# Minibinder substitutions against a Pseudomonas DUF4406 protein

The target was a DUF4406 domain-containing protein from Pseudomonas.

Target sequence: MKRIYLAGPMTGLPEFNYPAFHAEAARLRELGFHVENPAENEAPADTTWSGYLRLAIAQLITCDTVALLPGWHESKGAMLEHHIACHLGIVRVMAADIGRRALATAGGLPA

Starting minibinder: SETFFQRFLREMTGEFKRMLARGNRDIEAAKQALRDFLEKNSDEISDEEASLDFDIGVLLWKYLNRKANQ

Modelled complex:
Amino acid sequence: MKRIYLAGPMTGLPEFNYPAFHAEAARLRELGFHVENPAENEAPADTTWSGYLRLAIAQLITCDTVALLPGWHESKGAMLEHHIACHLGIVRVMAADIGRRALATAGGLPA
Amino acid sequence: SETFFQRFLREMTGEFKRMLARGNRDIEAAKQALRDFLEKNSDEISDEEASLDFDIGVLLWKYLNRKANQ
Repeated sequence: MKRIYLAGPMTGLPEFNYPAFHAEAARLRELGFHVENPAENEAPADTTWSGYLRLAIAQLITCDTVALLPGWHESKGAMLEHHIACHLGIVRVMAADIGRRALATAGGLPA
Repeated sequence: SETFFQRFLREMTGEFKRMLARGNRDIEAAKQALRDFLEKNSDEISDEEASLDFDIGVLLWKYLNRKANQ
């Protein structure tokens, strides 16, 4: 079964963008995926950036796919996770592309 | 430009892949490689950053070693 890590911007957005993370985690879980959603993590005991990062990377390395939320490239944390996944050879895709059904209708051009 | 962390990732994952390609699956050898890299570059980072990068490096090794078993 595919294990998906969600990566995306949090800092500087309303509610740390947690609603977007939770909505995507719910959608992907409904499709039958196992989802590691960092927005669900409990704070590390020391509440430091490094503590959060250690937790996030421990989750990331259990996954076979990184699902990227919109705006990920403008997030320091998401860019770091993307760089790690790249060097580890973990698949990176836009989250919206996961579970895409045969709805390739707009535009009308055949592949 | 490449940050220190980006260089750490590139060099350590490269080294780990070469170790695994040689059949060296010893986590203690991987930890020594991490210590050597971080000590060699200790003028570029704090002790706290080095501790974090070491812990991350161990996680990277565990992933790569697990994948080499497949």

Every structure here was predicted, and every binding outcome was computed from those structures rather than measured.

## Design 1: D55E

The predicted effect of D55E on binding was strongly negative relative to the starting design, which remained the incumbent. D55, on binder helix 3, had rested against target R54 and formed a salt bridge with it. With glutamate there, the binder could not be placed reliably. Since the charge was unchanged, the extra methylene probably spoiled the geometry of the pair.

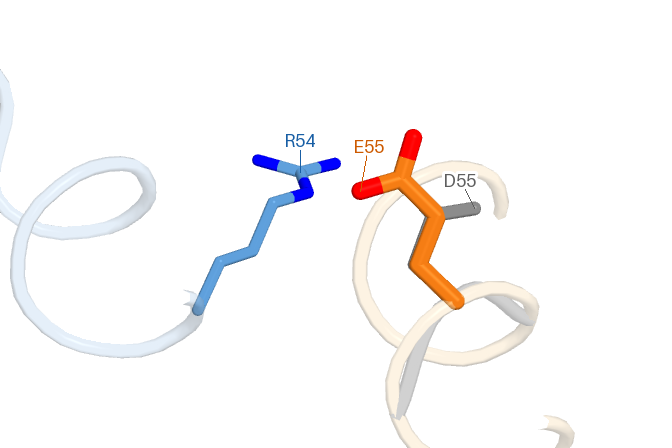
D55E overlaid on the earlier pose near target R54, with the old side chain gray, the new one orange and the target blue. Each close-up shows one of several predicted models, with close polar atoms joined by dashes; the text counts only contacts that most of the models share.

## Design 2: Q6S and Y63L

Q6S with Y63L: a much worse predicted binder than the incumbent. On binder helix 1, Q6 had lain against target H83 and hydrogen-bonded to it, while Y63 on helix 3 had covered target I61, L88 and I90. The variant had no dependable binding mode. Both replacements were smaller and may have fallen short of their partners, but their effects could not be separated.

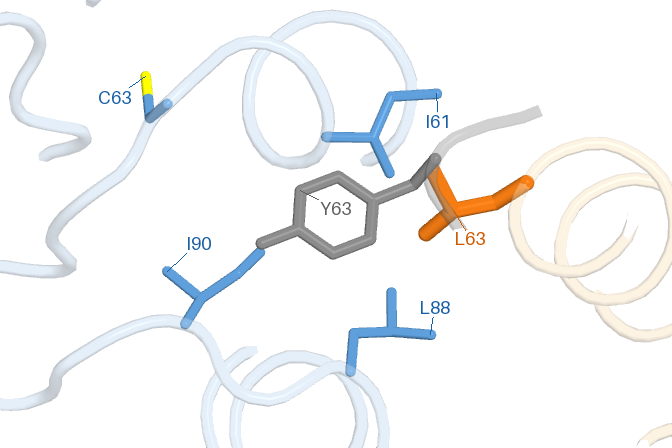
Y63L beside target I61, C63, L88 and I90.

## Design 3: L64E

The L64E variant seemed, in the prediction, to bind far less strongly than the incumbent. L64 on binder helix 3 had made a hydrophobic contact with target L88, and the variant's placement was uncertain. A carboxylate beside that leucine would likely shed water without gaining a polar partner in return.

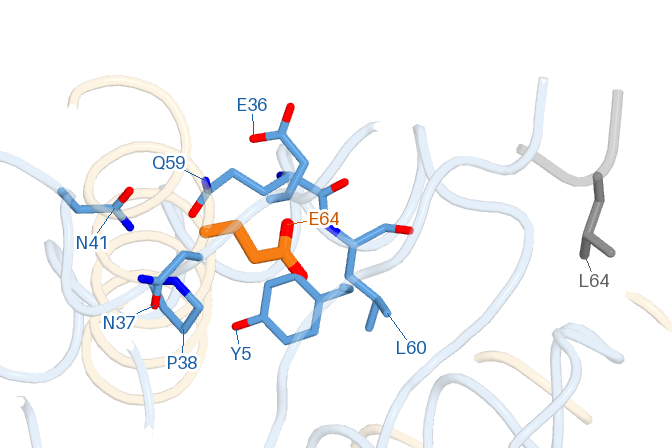
L64E overlaid on the earlier pose, with target Y5, E36, N37, P38, N41, Q59 and L60.

## Design 4: R66W

With R66W made, binding was expected to be much poorer than the incumbent's. R66 on binder helix 3 had hydrogen-bonded to the backbone of target I61. No convincing complex emerged with tryptophan, whose rigid ring perhaps could not present a donor where the long, flexible arginine had.

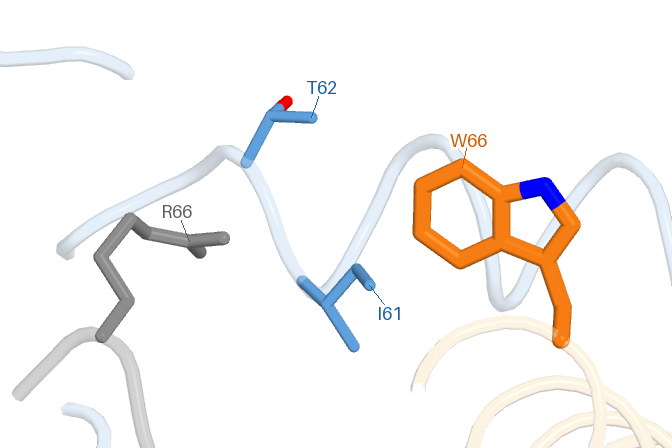
R66W overlaid on the earlier pose beside target I61 and T62.

## Design 5: K17A and L60I

The K17A and L60I changes seemed to help predicted binding, and both were carried forward in a new incumbent. K17 on binder helix 1 had hydrogen-bonded to the backbone of target H87, whereas alanine kept no consistent contact. On binder helix 3, L60 had sat against target L88, which isoleucine only grazed.

Elsewhere, binder S51 gained a hydrogen bond to target R54 and binder L52 reached target L53, while binder R10 lost touch with target H87. The benefit may have come from this redistribution toward the start of helix 3, though neither substitution could be credited alone.

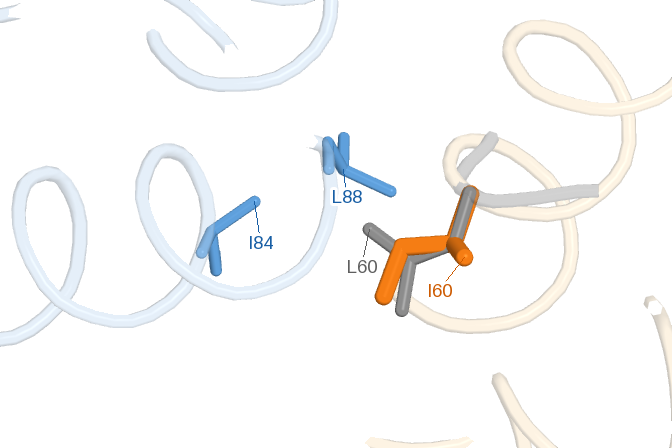
Binder L60I beside target I84 and L88.

## Design 6: M19I and S51D

The computed effect of M19I with S51D on binding was strongly negative. Position 19 on binder helix 1 had no lasting target contact with either residue. Binder S51 had hydrogen-bonded to target R54, but aspartate hardly reached that arginine despite its complementary charge. The binder shifted, and its Y63 lost contact with target I90. The missing hydrogen bond was a plausible cause, although M19I might also have disturbed the binder's own packing.

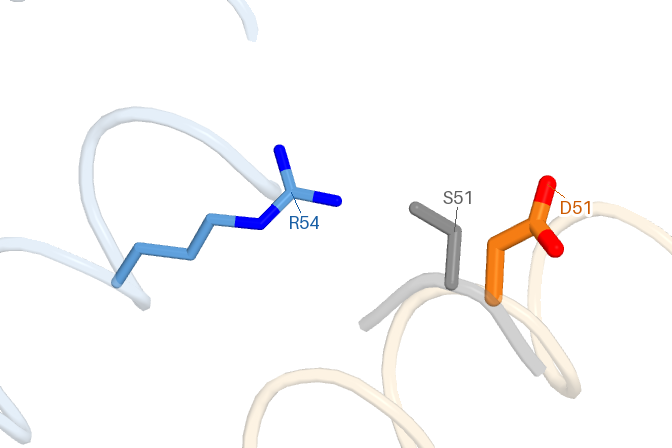
S51D beside target R54.

## Design 7: Q6H and T13H

Q6H with T13H: a far worse binder than the incumbent, as modelled. Binder H6 kept the hydrogen bond and packing that glutamine had made with target H83. Further along helix 1, binder T13 had lightly brushed target H87 and L88, and histidine brushed only H87. Binder Y63 even gained a hydrogen bond to the backbone of target L88. These contacts did not explain the large decline.

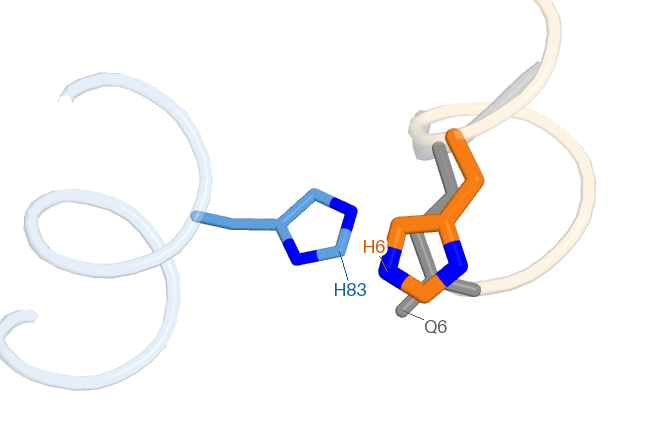
Q6H beside target H83.

## Design 8: L9V and L64Q

The variant with L9V and L64Q appeared to bind much less strongly than the incumbent in the model. L9 on binder helix 1 had nestled among target H83, I84 and H87, and binder L64 had met target L88. The variant found no reliable position. Valine shortened one hydrophobic side chain and glutamine made the other polar, so either could have been responsible.

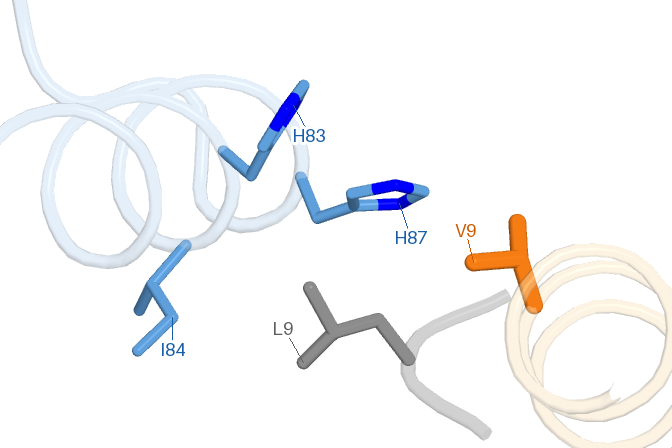
L9V overlaid on the earlier pose among target H83, I84 and H87.

## Design 9: D55N and L59F

Once D55N and L59F were made, binding was predicted to be far poorer. Binder D55 had supplied the salt bridge to target R54, and binder L59, a helical turn away, had fitted against target I57, A58 and I61. The new complex was too uncertain to read contacts from. Asparagine removed the charge and phenylalanine may have crowded the patch, but neither was tested alone.

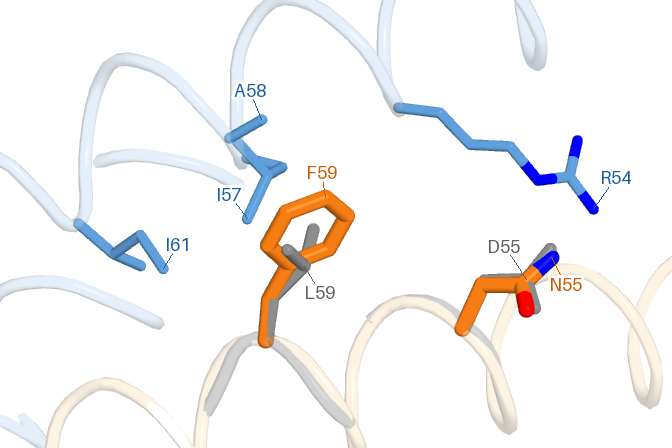
L59F and D55N overlaid on the earlier pose with target R54, I57, A58 and I61.

## Design 10: L52W

The L52W change seemed to hurt modelled binding badly. In the incumbent, L52 on binder helix 3 had lain across target S50, L53 and R54. Tryptophan left the binder without a well-defined placement, suggesting that this stretch of target helix had room for leucine but not for a broad indole ring.

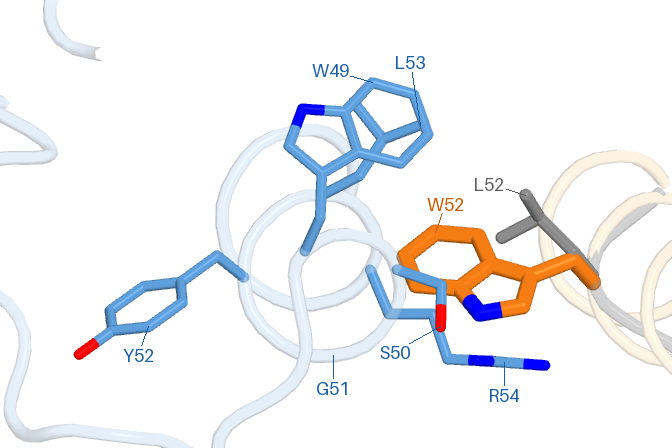
L52W overlaid on the earlier pose with target W49, S50, G51, Y52, L53 and R54.

## Design 11: T13L

The effect of T13L on predicted binding was sharply negative. Binder T13 had made only glancing contact with target H87 and L88, yet the leucine variant yielded no trustworthy complex. Losing such light contact hardly accounted for the result, and the position may instead have lacked space for a larger side chain.

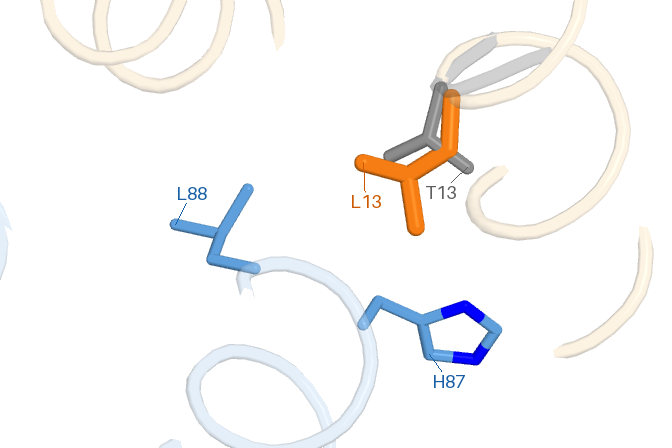
T13L overlaid on the earlier pose beside target H87 and L88.

## Design 12: K62A

K62A: a much worse binder than the incumbent, by prediction. K62 on binder helix 3 had only skimmed target I61, and alanine made no persistent contact. So small a difference at the interface left the size of the loss unexplained.

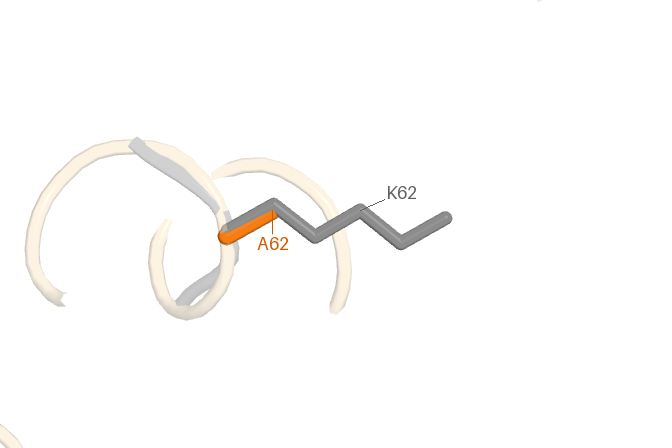
K62A with the old binder laid onto the new pose and no target residue near enough to draw.

## Design 13: Q6E

The Q6E variant was predicted to bind about as strongly as the incumbent, which was retained with its Q6. Binder E6 both lay against target H83 and hydrogen-bonded to it, as glutamine had. The two residues have nearly the same shape and both can accept a hydrogen bond, so reach and polarity seemed to matter more here than charge.

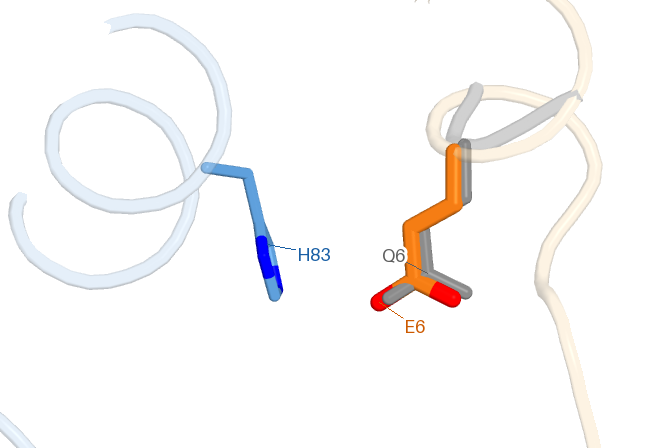
Q6E beside target H83.

## Design 14: Y63R

With Y63R made, binding was expected to be better, and it joined K17A and L60I in a new incumbent. Binder R63 preserved tyrosine's packing against target I61, L88 and I90 and added hydrogen bonds to the backbone of target I61 and C63. Arginine probably suited the site because its aliphatic stem could cover the hydrophobic residues while its guanidinium reached carbonyls where the target helix gave way to a loop.

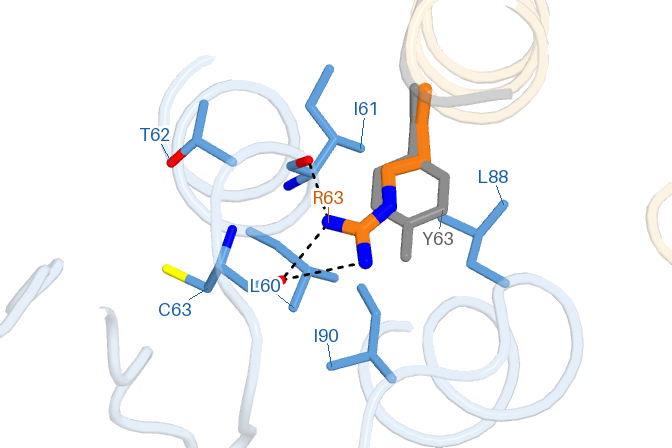
Y63R among target L60, I61, T62, C63, L88 and I90.

## Design 15: M19I and I60V

The M19I and I60V changes seemed to hurt computed binding severely. Binder position 19 again had no consistent target contact. Binder I60 had lightly touched target I84 and L88, whereas valine settled against target I61, and the hydrogen bond from binder S51 to target R54 disappeared. Design 6 had also carried M19I and lost that bond, but no variant isolated M19I, so the cause stayed unresolved.

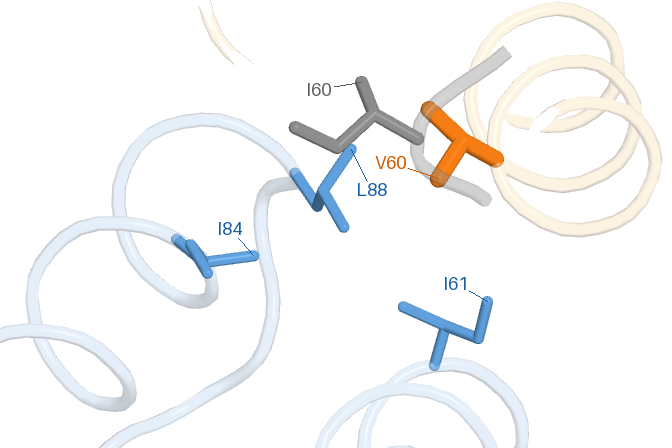
I60V beside target I61, I84 and L88.

## Design 16: Q6F

The predicted effect of Q6F on binding was strongly negative. Binder Q6 had combined packing with a hydrogen bond to target H83, and the phenylalanine variant could not be positioned with confidence. Given that glutamate had been tolerated, the likely problem was the loss of a polar tip, the bulk of the ring, or both.

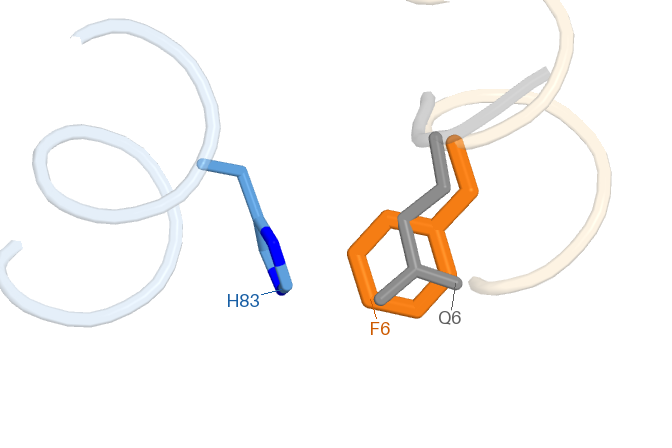
Q6F overlaid on the earlier pose beside target H83.

## Design 17: R63M

R63M: a far worse predicted binder than the incumbent. Binder M63 still covered target I61, L88 and I90, but lacked arginine's hydrogen bonds to the backbone of target I61 and C63. With the packing partners unchanged, the comparison pointed to those bonds as the source of arginine's advantage.

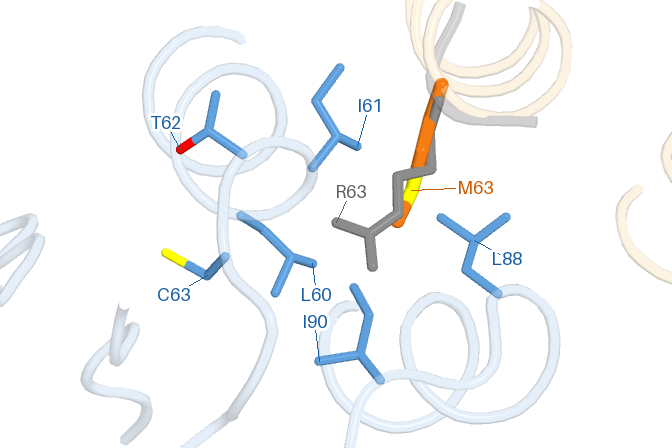
R63M among target L60, I61, T62, C63, L88 and I90.

## The final incumbent: K17A, L60I and Y63R

Design 14 was the best overall. Its predicted binding was far better than the starting design's, and its interface was modelled with confidence.

Final sequence: SETFFQRFLREMTGEFARMLARGNRDIEAAKQALRDFLEKNSDEISDEEASLDFDIGVLIWKRLNRKANQ

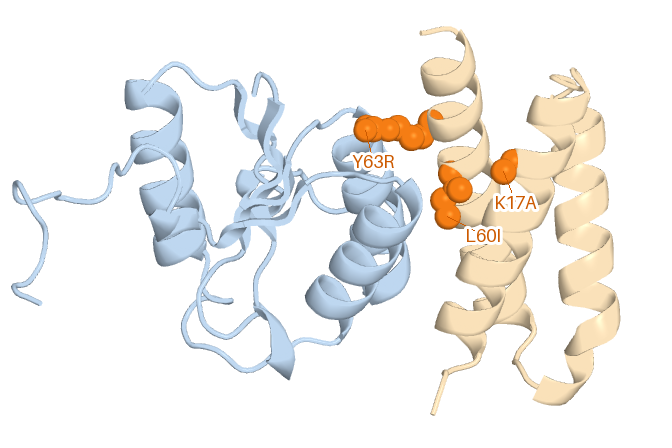
The final complex, with the target pale blue, the binder pale orange and the side chains changed by K17A, L60I and Y63R as orange spheres.

## What this target wanted from a binder

The predictions favored a binder whose helix 3 laid aliphatic side chains along the target: L52 against target S50, L53 and R54, I56 against target I57, L59 against target I57, A58 and I61, and L64 against target L88. Polar contacts flanked this strip. At one end, target R54 took a hydrogen bond from binder S51 and a salt bridge from the short acid D55. At the other, binder R63 and R66 hydrogen-bonded to the target backbone, with arginine at 63 the only individually demonstrated gain.

On binder helix 1, the favored arrangement set hydrophobic F5 against target L80 and I84, and L9 among target H83, I84 and H87. Either glutamine or glutamate at binder position 6 served to engage target H83.

The predictions disfavored added bulk at binder positions 13 and 52, a longer acid at 55, a carboxylate at 64, and hydrophobic replacements for the hydrogen-bonding side chains at 6, 63 and 66. They also favored keeping binder K62, a reminder that a residue with little target contact was not necessarily free to change.